The target was the Glr1837 protein from Gloeobacter.

Target sequence: MSIELTQLLDLPNVYVERQSINELGIFFYLQPLAQEILCPGCGQLTDIQHQARPLQVRDLMMRKKPVFLRIPRRQFYCKACQRYCTEKLEFLDWRRRHTRRFEEDVYERVQHSSLEQIAREEGISPEAVRGIFEHVAVESKKRLGRSKAHQHR

Starting minibinder sequence: QEDLEEFLGKYTDSPEFQEFYQENLGDFVAMKKRVGLSVSEEEILQFAIDLAQDLKWEEEDQQPPPPPQ

Predicted complex (target, then binder):
């Protein structure tokens, strides 16, 4: 475990187990800090891990090198609900392969640059840039809608 | 093989999966191309399997409502 790299990476609830650098970029191999999660169905803690699979996620560049995170995505079993519950990573939306902060950065840059230019800079496809833009736009509308609903309470 | 075909048929048939797949396929290919590598059919299949697992786990976490009778 690297405390210094964990702090530098600044992602919640994970730590850097090891890192490597190769021709593709910088890889951080992460582990979750907690051995348990809150069940979304009942709110009780579960530490009964059913399965895990590796996940690779793109993060913000460091020194013009792409950064990739490798982390086990875990699925737990909740005895109270008698169903599985997949761990929600705070830095990653469902069905995404880029961190939320990476996607928000792309979204901001698309306001002032072409999709093709951003795709070249990040080493991703224009289709990915468009998908990120659309995803963040939808998520921004949800957060705005929740804020308005909260104010009317 | 048969289990794999059944799995992929179940989860890859939706517009949600196709959008997810198309958005991320280009990045997977671009990553390999950057270092002078091509992408094999087996690698593309494994990529599709990985993405389909997201949908499978989402389904497992939810109890679908009973179908109308």

All structures, and all gains, losses and neutral effects reported here, were computed rather than measured.

## Round 1

Four binder mutations came together: Glu2 to Leu, Gln46 to Glu, Trp57 to Tyr and Glu60 to Met. Versus the starting design, the variant was predicted to bind better, and it became the template, the best design so far.

Positions 2 and 46 made no lasting target contact before or after. In the binder's third helix, Tyr57 kept most of tryptophan's packing, against the target's Gln51, Arg53, Arg73, Gln75 and Thr86, and added a backbone hydrogen bond with Gln75. Met60 traded a hydrogen bond to Gln75 for packing against it and the target's Tyr84. Methionine plausibly suited that aromatic neighbor, but no mutation could be credited individually.

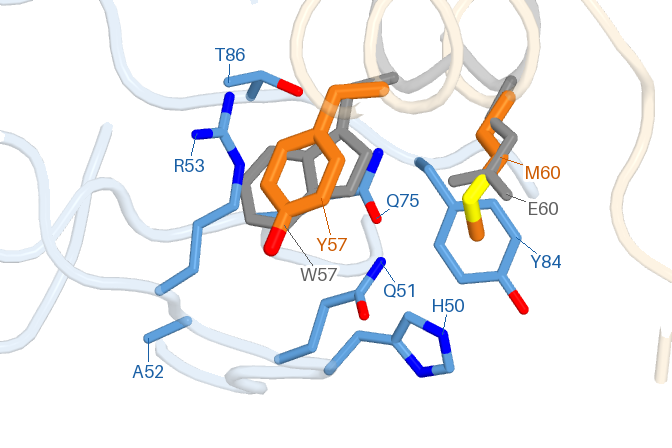
Trp57 to Tyr and Glu60 to Met near target Arg53, Gln75 and Tyr84, with old side chains gray, new ones orange and target residues blue. Throughout, dashed lines are the polar contacts of just the one model drawn; the description keeps to bonds found in a majority of the models.

## Round 2

Asp61 was changed to Glu. Of the two designs, the template was by far the better predicted binder.

Asp61, in the third helix, hydrogen-bonded to the target's Gln75 and to both the side chain and backbone of Thr86. Glutamate kept the Thr86 bonds but lost Gln75. With charge unchanged, the extra methylene probably fitted this polar site poorly.

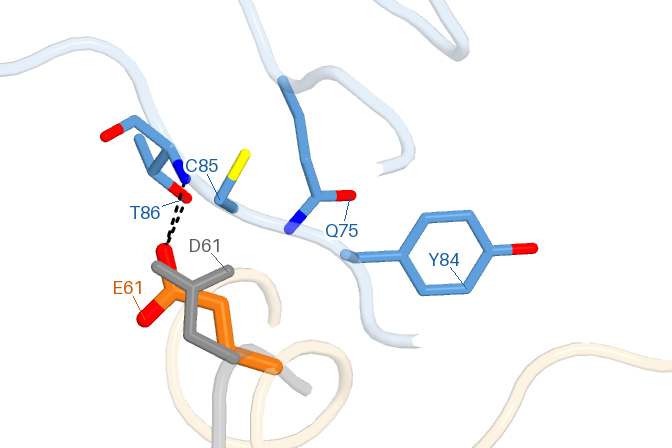
Asp61 to Glu, with target Gln75, Tyr84, Cys85 and Thr86.

## Round 3

In the Asp54 to Asn variant, predicted recognition of the target was much poorer than in the template.

From the third helix, Asp54 formed salt bridges with the target's Arg53, Arg73 and Arg97. Asparagine, similar in size but neutral, only grazed them, suggesting that this arginine cluster needed a negative charge.

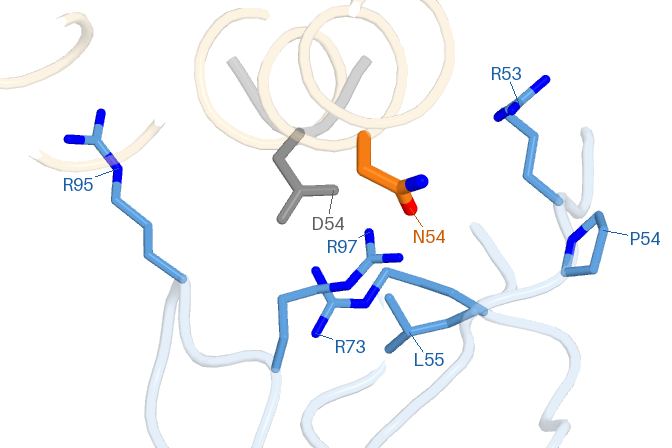
Asp54 to Asn, with target Arg53, Arg73 and Arg97.

## Round 4

According to the structural model, Pro67 to Ala left binding essentially unaffected, and the template was kept. Neither residue, in the binder's C-terminal tail, made steady contact with the target.

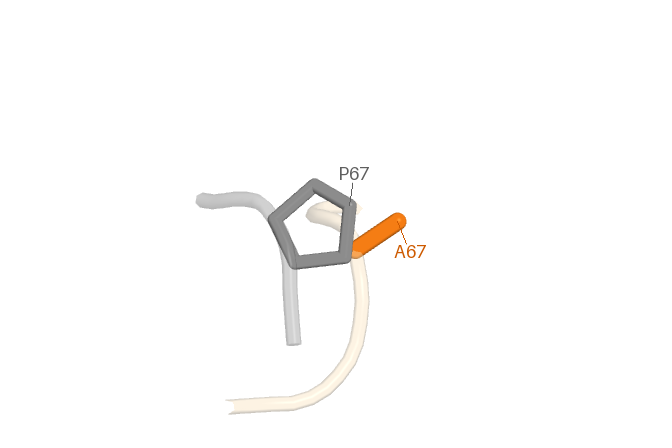
Pro67 to Ala, with no target residue close enough to draw.

## Round 5

Asn24 to Tyr, Val35 to Phe, Asp50 to Pro and Glu58 to Leu were combined. According to the prediction, they made the binder far worse at holding the target.

The variant could not be placed reliably, so its contacts were unknown. In the template, Asn24 lay against the target's Arg97, and Val35 against its Glu23 and Leu24. Asp50 formed salt bridges with the target's Arg53 and Arg97, and Glu58 with its Arg95. Losing both acids, putting proline in a helix or adding bulky rings could each have contributed.

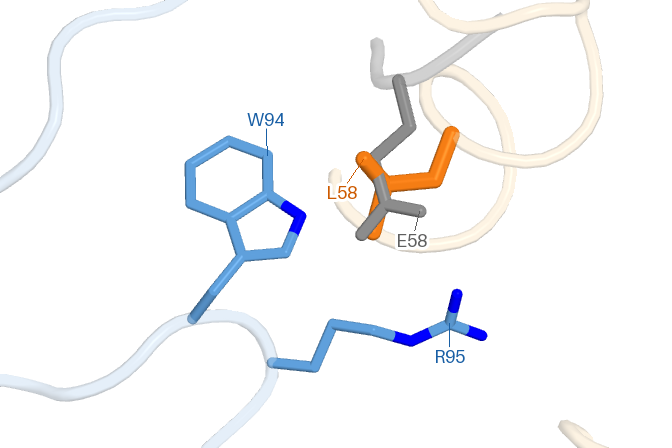
Glu58 to Leu, with target Trp94 and Arg95.

## Round 6

For Asp27 to Arg, the predicted outcome was a large loss of affinity.

Asp27, in the second helix, hydrogen-bonded to the target's His98 and Ser125 backbone and rested against Ile124. Arginine retained only the Ile124 contact. A long, positive side chain was probably ill suited to a site near the target's Arg58 and Arg97.

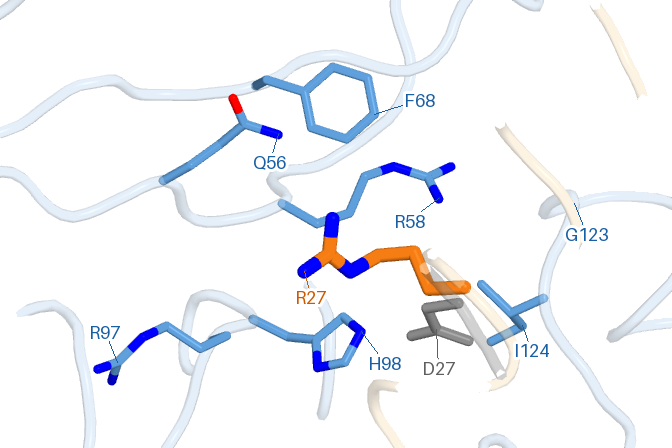
Asp27 to Arg, with target Arg58, Arg97, His98 and Ile124.

## Round 7

Versus the template, Asp27 to Glu was predicted to bind about equally well, and it was not adopted.

Glutamate kept the target's His98 and Ile124 as partners, gave up the Ser125 backbone bond and reached Arg58 with a salt bridge. The gain and loss may have roughly cancelled.

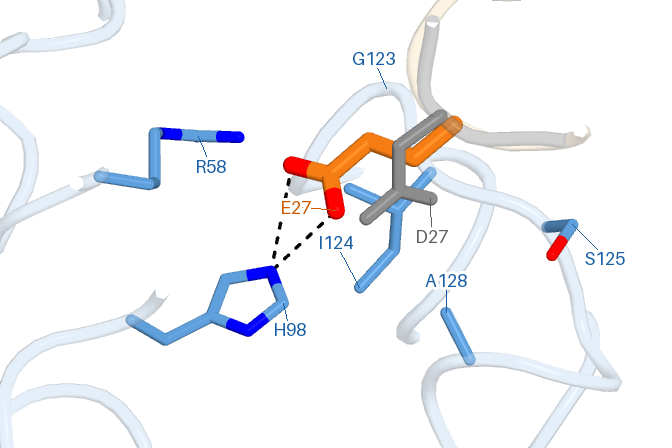
Asp27 to Glu, with target Arg58, His98, Ile124 and Ser125.

## Round 8

This variant carried Glu16 to Asp, Asp27 to Arg, Ala30 to Leu and Gln53 to Lys. Of the two, the template was expected to bind much better.

Asp16 turned packing against the target's Arg95 into a salt bridge, Leu30 filled out contact with its Gly123 and Ile124, and Lys53 lay against its Arg53 as glutamine had. Arg27 again lacked aspartate's hydrogen bonds. Since it had been damaging alone, it was the likeliest cause.

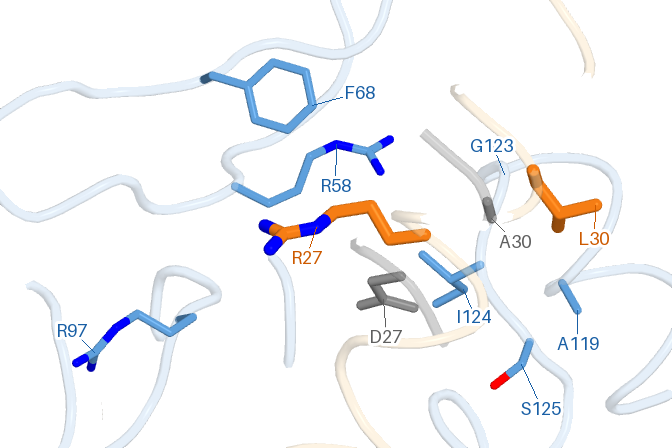
Asp27 to Arg and Ala30 to Leu, with target Arg58, Gly123, Ile124 and Ser125.

## Round 9

In the Pro65 to Ile variant, modelled recognition about equalled that of the template, which was retained.

Pro65, in the tail, nestled against the target's Tyr77, Gln82 and Tyr84. Isoleucine still met both tyrosines and formed a backbone-to-backbone hydrogen bond with Gln82. Either nonpolar residue apparently suited this aromatic patch.

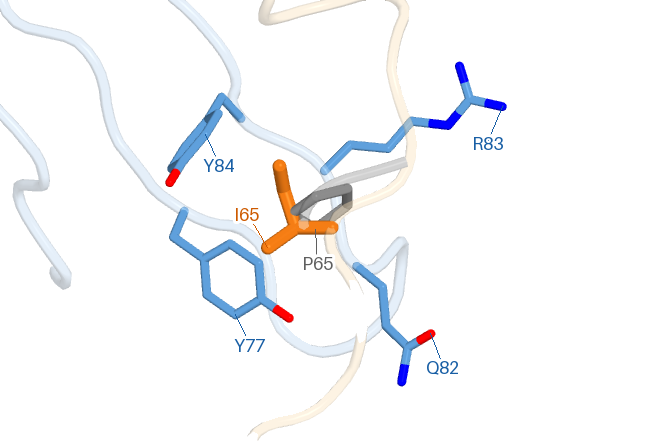
Pro65 to Ile, with target Tyr77, Gln82 and Tyr84.

## Round 10

The mutations were Glu23 to Gln, Met31 to Tyr, Asp54 to Ser and Pro65 to Ile. According to the model, together they sharply decreased binding.

No dependable complex emerged. The binder's Glu23 had formed a salt bridge with the target's Arg96, though close to the like-charged Glu103, and Met31 had packed against the target's Leu24 and Phe68. Given round 3, removing the charge of Asp54 was a strong suspect, whereas Ile65 had been tolerated alone.

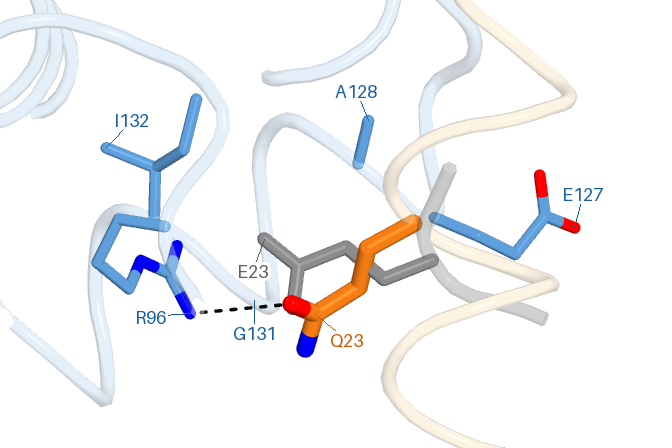
Glu23 to Gln, with target Arg96, Ala128 and Gly131.

## Round 11

According to the prediction, Asp27 to Ser made the binder better at holding the target. This variant became the new template.

Serine lost the bond to the target's His98 but kept the Ile124 packing and Ser125 backbone bond, and added a hydrogen bond to the Ser125 side chain. Backbone hydrogen bonds also appeared between binder Glu23 and target Ala128, and between binder Asp50 and target Arg97. Negative charge was thus dispensable here, and a small hydroxyl may have let the helix settle more snugly.

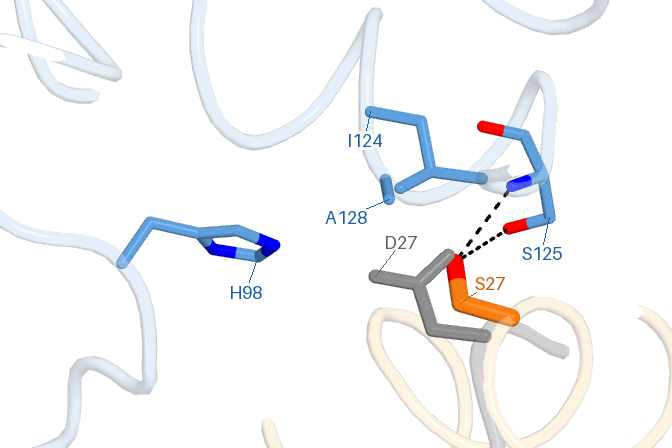
Asp27 to Ser, with target His98, Ile124, Ser125 and Ala128.

## Round 12

For Phe20 to Trp, Val35 to Asn, Pro64 to Asn and Pro65 to Tyr together, the predicted outcome was a steep fall in affinity.

In the template, Phe20 lay against the target's Arg95 and Arg97, Val35 against its Glu23 and Leu24, and Pro65 on its tyrosine patch, while Pro64 merely brushed its Gln82. The variant's position was too uncertain for contacts to explain the loss.

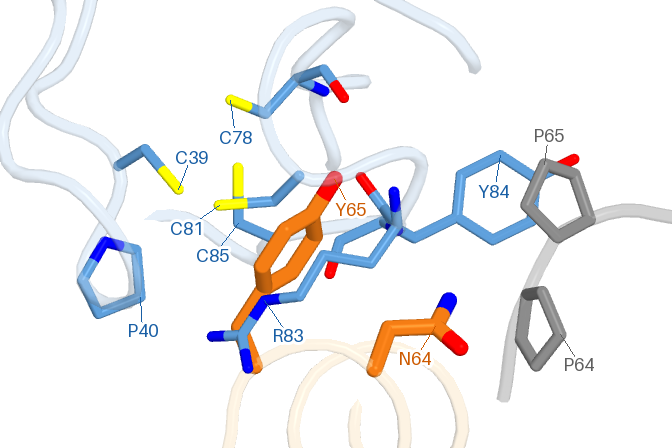
Pro65 to Tyr and Pro64 to Asn, laid onto the earlier design's pose, with target Cys81, Arg83 and Tyr84.

## Round 13

Met31 to Leu, Ser38 to Glu, Tyr57 to Asn and Asp61 to Glu were combined. Versus the template, the variant was predicted to bind far worse.

Leu31 still met the target's Leu24 and Phe68, position 38 remained without a steady partner, and Asn57 lost nearly all of tyrosine's packing. Glu61 kept its bonds to the target's Gln75 and Thr86 this time, but had been harmful alone, so Asn57 could not simply be blamed.

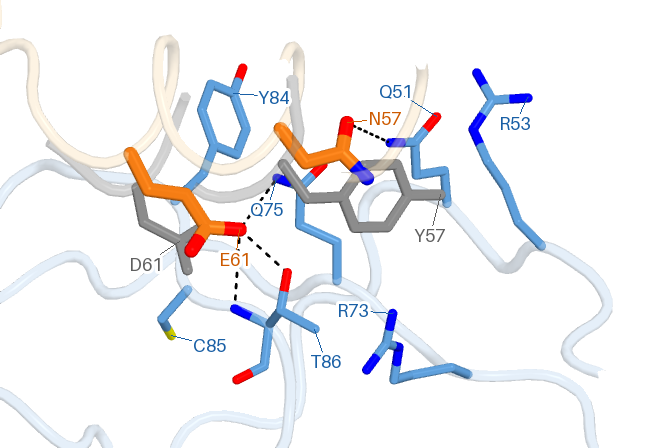
Asp61 to Glu and Tyr57 to Asn, with target Gln51, Arg53, Gln75 and Thr86.

## Round 14

Met31 to Leu was made alone. Between variant and template, the computed advantage lay heavily with the template.

Methionine, in the second helix, spanned the target's Leu24 and Phe68. Leucine kept Phe68 but touched Pro66 instead of Leu24, and the backbone bond from binder Glu23 to target Ala128 disappeared. Branching may have hindered the fit, since both residues are hydrophobic.

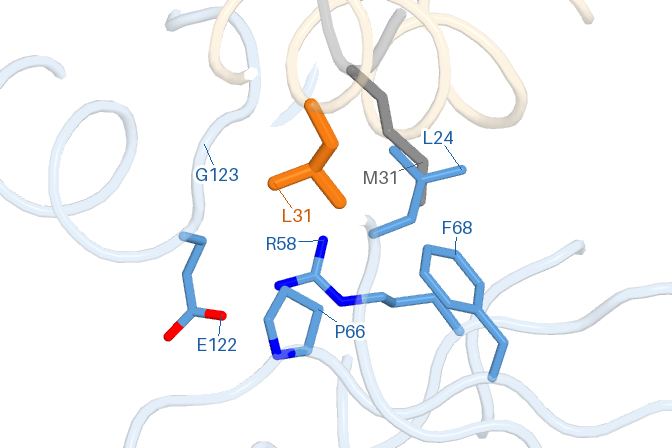
Met31 to Leu, with target Leu24, Pro66 and Phe68.

## Round 15

In a variant with Thr12 to Trp, Met31 to Gln, Lys32 to Tyr and Tyr57 to Asp, predicted recognition roughly matched that of the template, which stayed in place.

Position 12 had no stable contact either way. Gln31, unbranched like methionine, kept the target's Phe68, while Tyr32 took over its Leu24, which lysine had not engaged. Asp57 exchanged broad packing for a hydrogen bond to the target's Gln51 and a salt bridge with its Arg53. These contacts may have compensated for those lost, though none was tested separately.

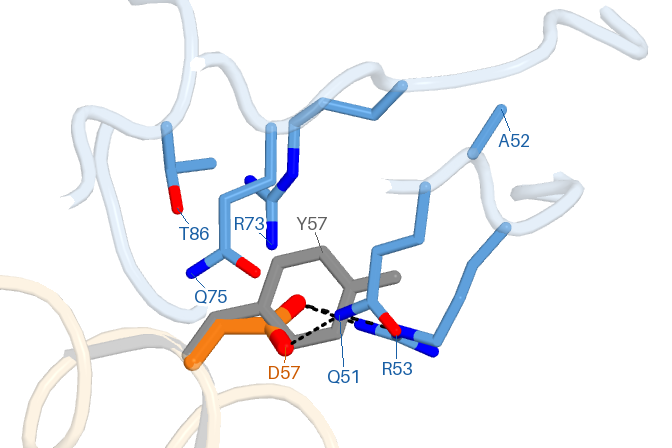
Tyr57 to Asp, with target Gln51, Arg53, Arg73 and Gln75.

## Round 16

According to the structural model, Asp61 to Glu, now on the Ser27 template, decreased binding.

As in round 2, glutamate held the target's Thr86 but not Gln75, and binder Met60 also lost its packing against Gln75. The penalty was milder, but again pointed to a preference for the shorter acid.

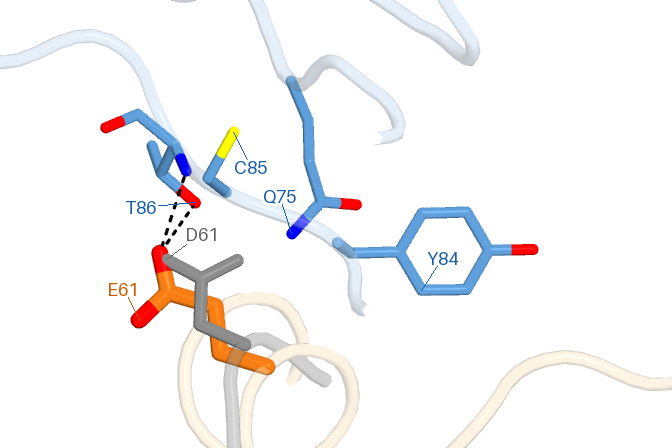
Asp61 to Glu, with target Gln75, Cys85 and Thr86.

## Round 17

According to the prediction, Leu51 to Phe made the binder much worse at holding the target.

Leu51, in the third helix, packed against the target's Arg97. Phenylalanine lay against Arg95 instead, while the binder's Phe20 and Glu58 lost their packing there and Asp50 lost its backbone bond to Arg97. The larger ring probably crowded its neighbors.

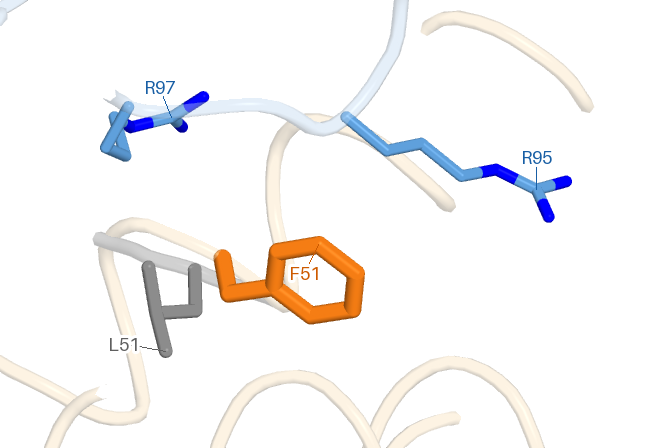
Leu51 to Phe, with target Arg95 and Arg97.

## The final design

The best design came from round 11 and carried Leu2, Ser27, Glu46, Tyr57 and Met60. It was predicted to bind far better than the starting design, with a confidently modelled interface.

Final sequence: QLDLEEFLGKYTDSPEFQEFYQENLGSFVAMKKRVGLSVSEEEILEFAIDLAQDLKYEEMDQQPPPPPQ

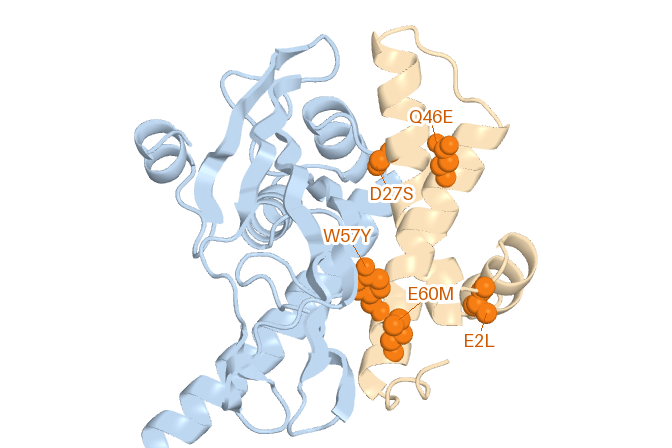
The final complex, with the target pale blue, the binder pale orange and side chains that differ from the start as orange spheres.

The predictions favored a binder that met the target's arginines with acids: above all Asp54, facing Arg53, Arg73 and Arg97, supported by Glu23, Asp50 and Glu58, which were never changed singly. They also favored short polar residues at two sites, Asp61 against the target's Gln75 and Thr86, and Ser27 against its Ile124 and Ser125.

Packing came from binder Met31 on the target's Leu24 and Phe68, from Phe20 and Leu51 along its Arg95 and Arg97, and from Met60 and Pro65 on its Tyr84. Binder position 65 also accepted isoleucine, and position 57 worked with tyrosine or, alongside other mutations, aspartate.

The predictions argued against neutralizing Asp54, lengthening Asp61, or placing arginine at 27, leucine at 31 or phenylalanine at 51. Even chemically conservative mutations carried large computed penalties at this interface.